The target is a DUF1573 domain-containing protein from the Bacteroidota/Chlorobiota group.

Target sequence: MFVLLMSCNNLKDLEMRVAKLETEVAALKRGGVSSSTSSALYPKFQFVEEEYNFGEIKDGAIVGHTFRFSNVGEAPLIISKATAACGCTVPAWPKEPIPPGGSGEIQVQFDSSNKPGIQNKVVTITANTQDKVKKLLIKAQVVGK

Starting binder sequence: SDYLEQQLKNQEEDIAELIADLRDEKSSPESNRDIRRMIAEGKENYRKLKVKYEEEKAKEASS

Backbone model:
Amino acid sequence: MFVLLMSCNNLKDLEMRVAKLETEVAALKRGGVSSSTSSALYPKFQFVEEEYNFGEIKDGAIVGHTFRFSNVGEAPLIISKATAACGCTVPAWPKEPIPPGGSGEIQVQFDSSNKPGIQNKVVTITANTQDKVKKLLIKAQVVGK
Amino acid sequence: SDYLEQQLKNQEEDIAELIADLRDEKSSPESNRDIRRMIAEGKENYRKLKVKYEEEKAKEASS
């Protein structure tokens, strides 16, 4: 997105929005519902790692990482959607159900072109787990070409 | 400098995307905790970059 704005307020506005969101998140956390739920038959992700840092990479590099997981739940695990933040893609993820005790892999690719600096990206996995959404984290530091 | 300015813009965009991910009410508490951590890291990195950016702008103005 090209921005020609003369405003010096973008940085302060972002800081205020993040601070305000942190307050809202804290309030939601404290207002959580206290409830007992009976066991249900759900699949459950168990990832070997949920965060991967590519370290320092050159602007323009295309790097990849494979997140490995097992289904430690009691039902077949079905991934319905796998998306990622700008610059990241999920070129491969299991389309078939993963039985209880089975394993799977999610391949993530990051294209660092024109993204200098620290990158913190989220990969969002939608599945039939109890929480419905599992998020994986990607970090990198992109340096000049 | 143009490079630091680009880094500031990218960091702002990353934080904005993380905030949007945090608002996804379908996400687990564990995932949201990790995202909050990444937001805090991003804010700190943004602060550091802003200091460096202003130092470079001051040098450019004096030369």

All structures and effects on binding are computed rather than measured, reflecting how a prediction model rates each interface.

## Mutant 1

Asp21→Leu in binder helix 1, with Met38→Asn in helix 2, is disfavored by the calculation relative to the starting baseline. Asp21 originally contacts target Val122 and forms a salt bridge with Lys135, while Met38 lies against target Asn120 and Leu137. The mutant cannot be placed reliably, perhaps because Lys135 loses a polar partner, Leu137 a nonpolar one, or both.

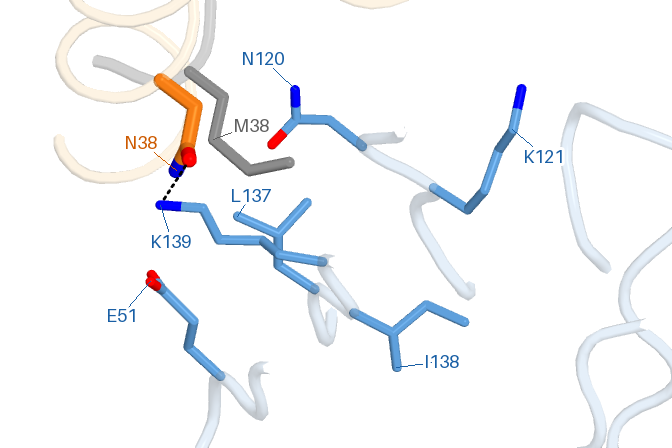
Met38→Asn is shown with the old side chain in gray, the new one in orange and target residues, including Asn120, Leu137 and Lys139, in blue. These views use one predicted model apiece and draw its polar contacts as dashes; the text goes by what most predictions agree on, which may be fewer bonds.

## Mutant 2

Asp34→Asn and Ile35→Trp, both in helix 2, are strongly disfavored together. In the baseline, Asp34 touches target Leu137 near the like-charged Glu50, and Ile35 rests against target Lys135. No dependable binding arrangement emerges. The bulk of tryptophan may outweigh any relief of charge repulsion.

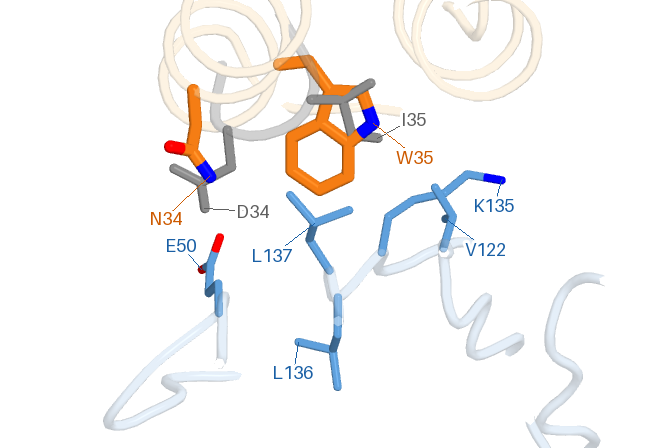
Asp34→Asn and Ile35→Trp are shown with target Glu50, Val122, Lys135 and Leu137.

## Mutant 3

Asp14→His in helix 1 is strongly disfavored. Asp14 hydrogen-bonds to the backbone of target Asn120 and forms a salt bridge with Lys121, whereas with histidine the binder's placement becomes uncertain. A larger, mostly neutral ring probably cannot fill both roles of the short carboxylate.

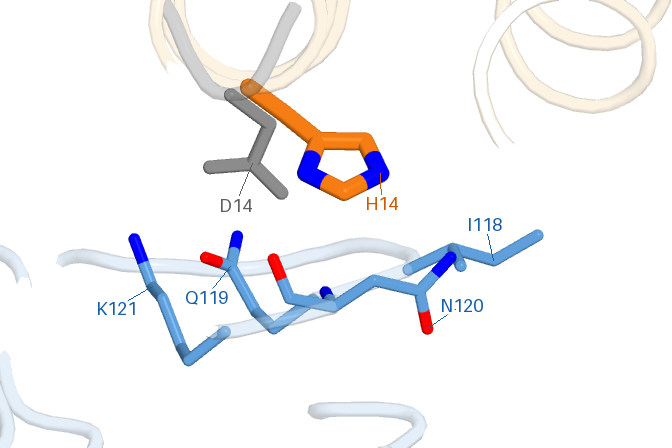
Asp14→His is shown beside target Ile118, Gln119, Asn120 and Lys121.

## Mutant 4

Lys26→Asp, in the loop between the binder's helices, is favored by the calculation and becomes the baseline. Lys26 only grazes target Asp131, Lys132 and Val133, whereas Asp26 settles against the latter two. Binder Leu18 also gains contact with target Asn120, and binder Ile35 with target Val122. A negative charge plausibly suits the neighborhood of Lys132 better, although no salt bridge is modelled.

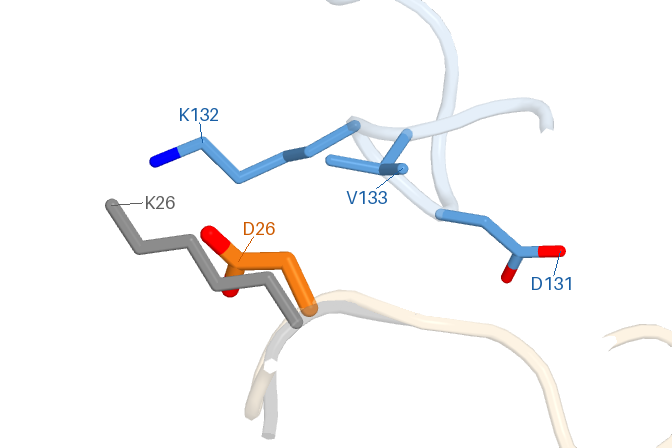
Lys26→Asp is shown near target Asp131, Lys132 and Val133, with the old binder overlaid on the new pose.

## Mutant 5

Combining Glu17→Asp in helix 1 with Ile35→Leu in helix 2 is disfavored. The shorter Asp17 loses the salt bridge to target Lys121 and merely brushes Ala85, while Leu35 keeps target Lys135 but loses Val122. Binder Asp14 and Leu18 lose packing against target Asn120, though binder Gln6 gains a hydrogen bond to the target Asn114 backbone. Either reduced reach or altered branching could be responsible.

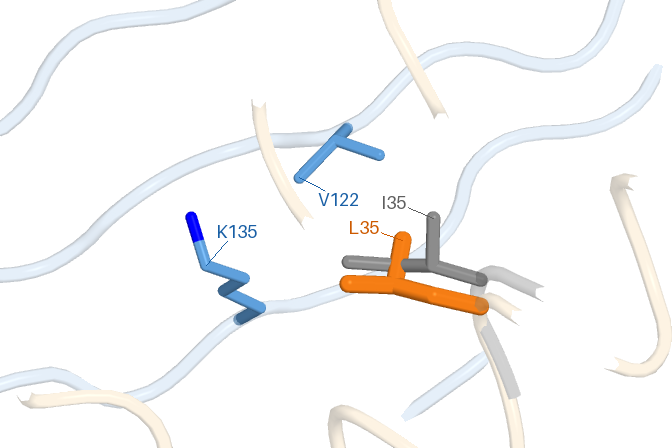
Ile35→Leu is shown with target Val122 and Lys135.

## Mutant 6

Asp21→Ile in helix 1 and Asp26→Asn in the loop give a strongly disfavored mutant. Ile21 touches target Val122 and Lys135 but cannot form the salt bridge, and Asn26 retains only marginal contact with target Asp131 and Val133. Binder Asp24 also loses its bridge to target Lys135. Removing both acids likely reduces complementarity to this lysine-rich surface.

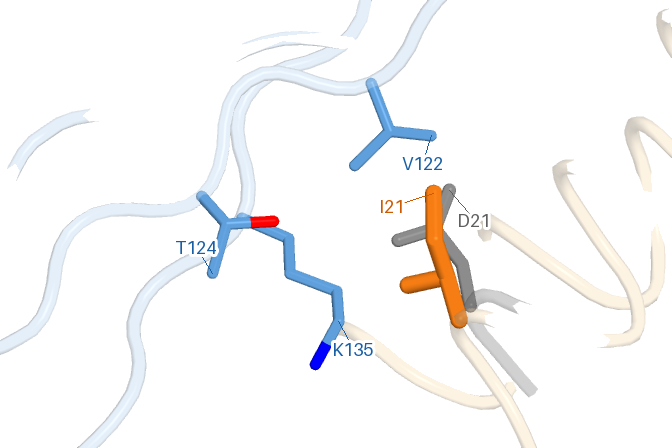
Asp21→Ile is shown with target Val122, Thr124 and Lys135.

## Mutant 7

Glu41→Gln in helix 2 is disfavored by the calculation. The salt bridge to target Lys139 becomes a hydrogen bond. Because the two side chains are nearly the same size, the charge itself appears to matter.

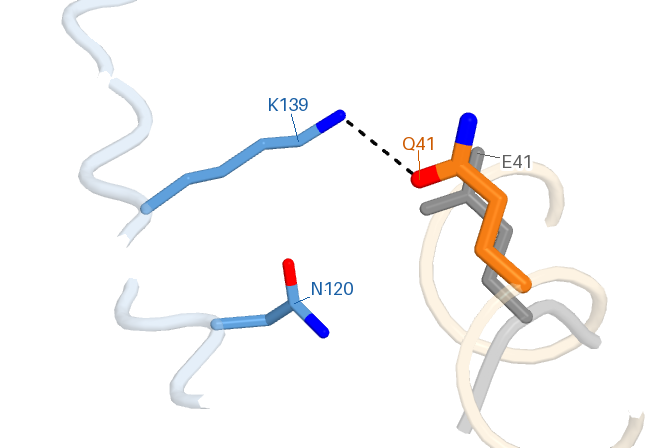
Glu41→Gln is shown with target Asn120 and Lys139.

## Mutant 8

With Asp14→Phe in helix 1 and Asn32→Asp in helix 2, the design is strongly disfavored. Its position on the target is unresolved. Asn32 has no persistent target contact in the baseline, so the likelier cause is that phenylalanine cannot reproduce the polar bonds of Asp14 to target Asn120 and Lys121.

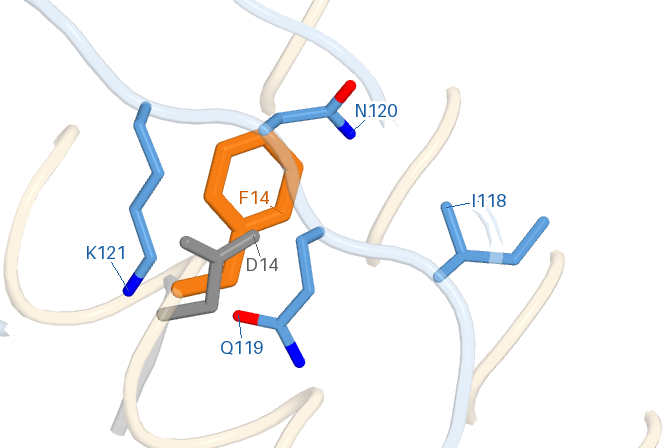
Asp14→Phe is shown near target Asn120 and Lys121, with the mutant overlaid on the earlier pose.

## Mutant 9

Ser31→Asp and Gly42→Ala in helix 2 are favored, and both enter the baseline. Ser31 simply contacts target Lys135. Asp31 keeps that contact, adds a hydrogen bond to the Lys135 backbone and forms a salt bridge with target Lys134, despite lying near target Glu50. Ala42 adds a faint contact with target Asn120. Packing is lost between binder Asn10 and target Lys115, and from binder Asp14 and Leu18 to target Asn120. The new polar bonds may drive the gain, but alanine could also stabilize the helix.

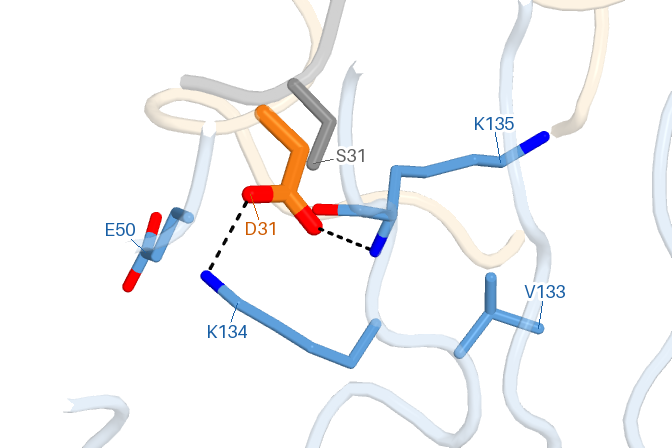
Ser31→Asp is shown with target Glu50, Val133, Lys134 and Lys135.

## Mutant 10

The helix 1 pair Gln11→Ile and Asp21→Asn is favored and carried forward. Gln11 skims target Ile118 and Asn120, and Ile11 only Ile118. Asn21 stays against target Val122 and replaces the Lys135 salt bridge with a hydrogen bond. Binder Asp14 regains packing against target Asn120, while binder Glu17 loses its bridge to target Lys121. A neutral polar residue thus seems acceptable at position 21, but the contacts do not clearly explain the gain.

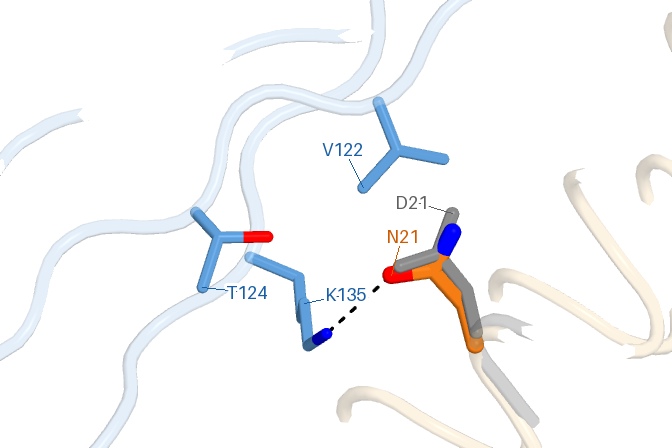
Asp21→Asn is shown near target Val122, Thr124 and Lys135, with the old binder overlaid on the new pose.

## Mutant 11

Ile35→Ser and Asn45→Asp in helix 2 are disfavored by a wide margin. Ser35 gives up isoleucine's contact with target Lys135, while Asp45 remains against target Ile118. Lost nonpolar surface and a new charge beside a hydrophobic residue are both plausible costs.

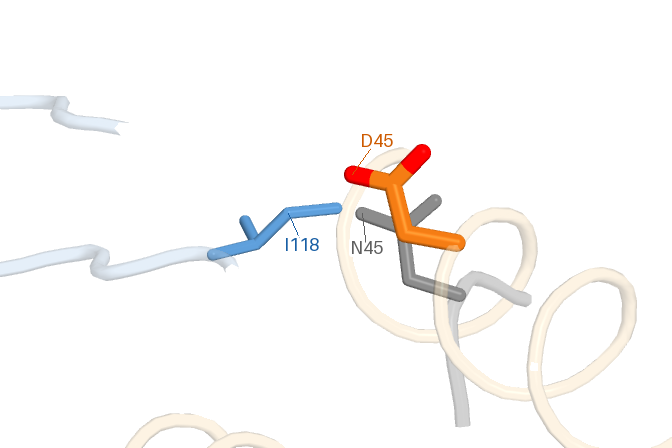
Asn45→Asp is shown beside target Ile118.

## Mutant 12

Asn10→Arg in helix 1, with the loop reversion Asp26→Lys, is strongly disfavored. Arg10 still touches target Pro116 but trades the hydrogen bond to its backbone for one to Gln119, and brings positive charge near target Lys121. Lys26 loses close contact with target Lys132 and Val133, and binder Glu30 approaches the like-charged target Glu50. Mutant 4 suggests that the reversion contributes, and repulsion at Arg10 may add to it.

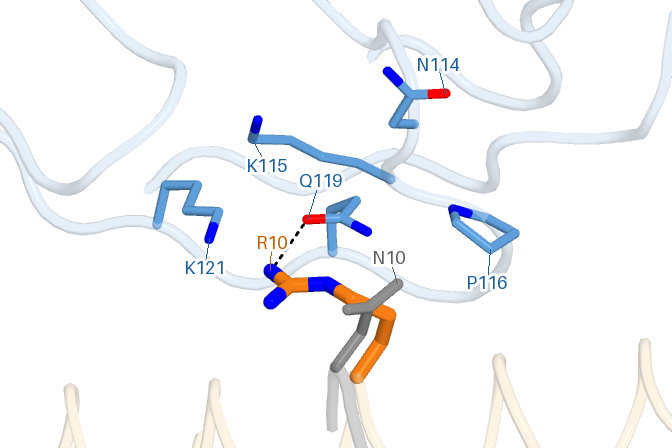
Asn10→Arg is shown with target Pro116, Gln119 and Lys121.

## Mutant 13

Tyr3→Ala and Asp14→Phe in helix 1 are heavily disfavored. Baseline Tyr3 lies against target Pro116 and hydrogen-bonds to the Gly144 backbone, while Asp14 engages target Asn120 and Lys121. The mutant yields no trustworthy complex. Earlier results point toward the loss of Asp14, although a cost from alanine cannot be excluded.

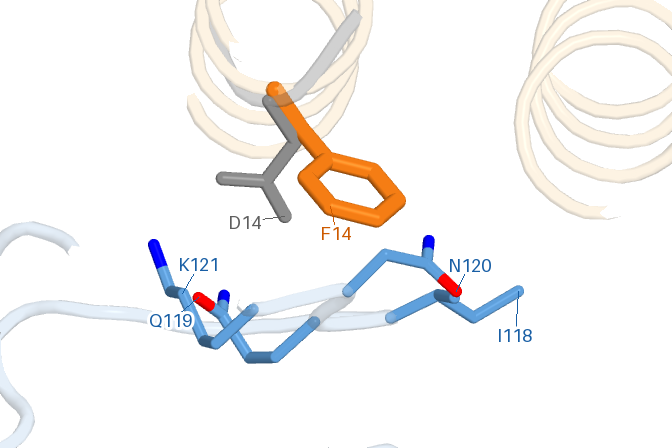
Asp14→Phe is shown beside target Ile118 through Lys121, with the mutant superposed on the earlier pose.

## Mutant 14

Introducing Asp24→Trp and Glu25→Trp into the loop is strongly disfavored. Trp24 loses the salt bridge to target Lys135 and only brushes it and Val133, while position 25 has no stable target contact before or after. Gains elsewhere, including a restored bridge from binder Glu17 to target Lys121, do not compensate. The loop apparently surrenders useful charge without burying either ring against the target.

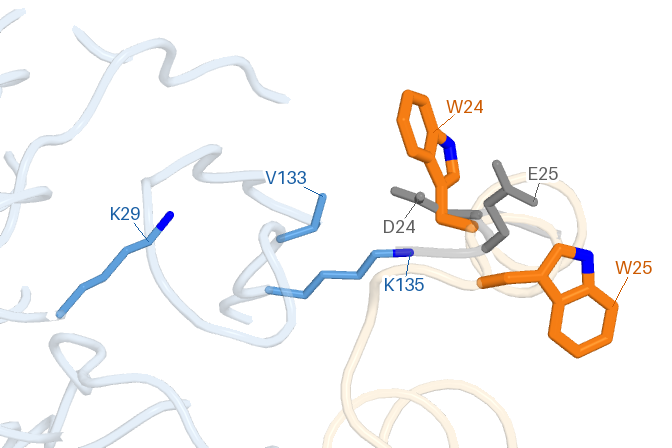
Asp24→Trp and Glu25→Trp are shown with target Lys29, Val133 and Lys135.

## Mutant 15

Asp31→Leu and Asn45→Gly in helix 2 are strongly disfavored by the calculation. The binder is no longer placed with confidence. Leucine cannot make the polar bonds of Asp31 to target Lys134 and Lys135, while glycine removes the side chain facing target Ile118 and may loosen the helix.

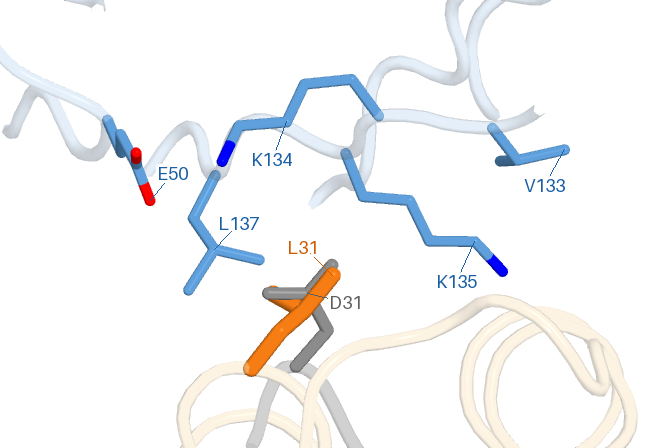
Asp31→Leu is shown with target Glu50, Lys134, Lys135 and Leu137.

## Mutant 16

Asp31→Lys with Met38→Trp, both in helix 2, is sharply disfavored. No reliable geometry is obtained. Lysine would put positive charge where Asp31 pairs with target Lys134, and tryptophan may crowd the site that Met38 occupies against target Asn120, Leu137 and Lys139.

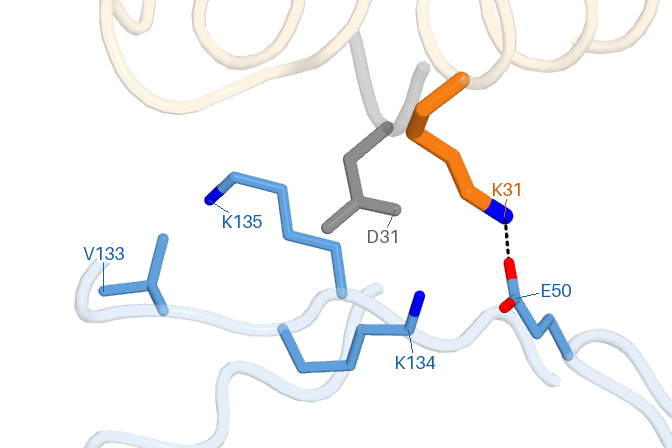
Asp31→Lys is shown with target Glu50, Val133, Lys134 and Lys135.

## Mutant 17

Tyr3→Glu in helix 1 is roughly neutral in the calculation, and the baseline keeps tyrosine. Glu3 preserves the contact with target Pro116 but loses the hydrogen bond to the Gly144 backbone, suggesting that neither this bond nor the aromatic ring is essential.

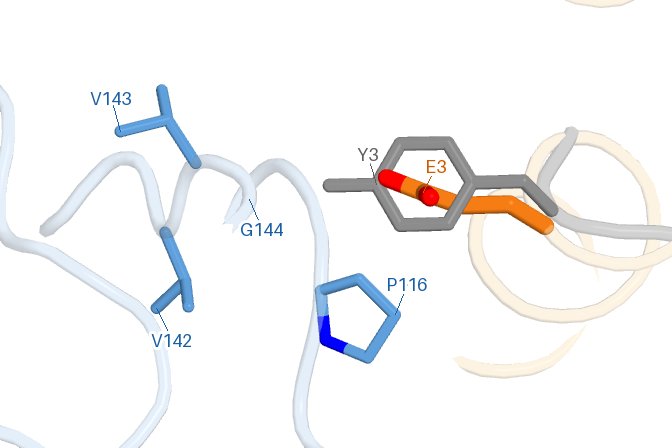
Tyr3→Glu is shown with target Pro116, Val142, Val143 and Gly144.

## Mutant 18

Asp14→Glu in helix 1 is disfavored. Glu14 keeps the hydrogen bond to the target Asn120 backbone, adds one to its side chain and touches Gln119, but loses the salt bridge to Lys121, which binder Glu17 takes up. Binder Ile35 and Met38 lose contact with target Lys135 and Lys139, respectively. With charge unchanged, the extra length probably disturbs the fit.

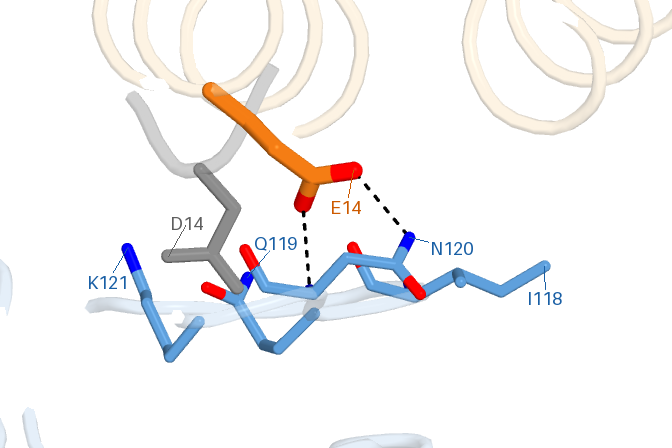
Asp14→Glu is shown with target Gln119, Asn120 and Lys121.

## Final design and target preferences

The best design is mutant 10, which carries Gln11→Ile, Asp21→Asn, Lys26→Asp, Ser31→Asp and Gly42→Ala and is strongly favored over the starting binder.

Final sequence: SDYLEQQLKNIEEDIAELIANLRDEDSSPEDNRDIRRMIAEAKENYRKLKVKYEEEKAKEASS

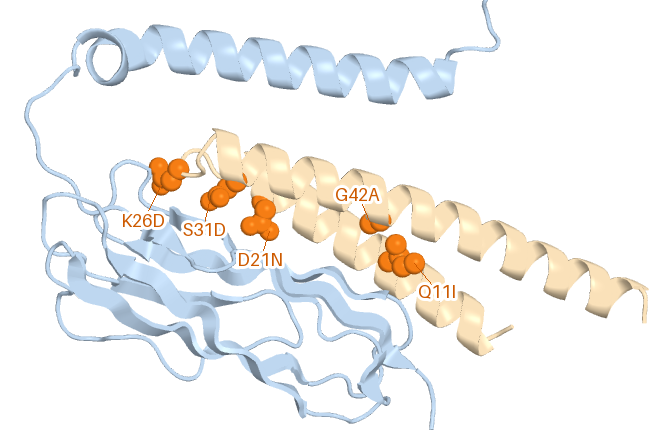
The final complex is shown with the target in pale blue, the binder in pale orange and side chains that differ from the start as orange spheres.

The predictions favor well-placed acids facing the target's lysines. Single substitutions support binder Asp14 at target Asn120 and Lys121, where even glutamate falls short, Asp26 beside target Lys132, and Glu41 opposite target Lys139. Paired substitutions suggest the same for Asp24 at target Lys135 and Asp31 at target Lys134. Binder position 21 appears to need a polar partner for Lys135, but not necessarily a charged one.

Around these residues, the favored design retains Ile35 and Met38 as medium-sized nonpolar contacts with target Lys135 and Leu137, Asn10 at the target Pro116 backbone and Asn45 against target Ile118, although none is tested alone. Binder position 3 is more tolerant. The predictions argue against positive charge near the target's lysines, against bulky or hydrophobic replacements for the interface acids and, less certainly, against enlarging or trimming the contacting side chains of helix 2.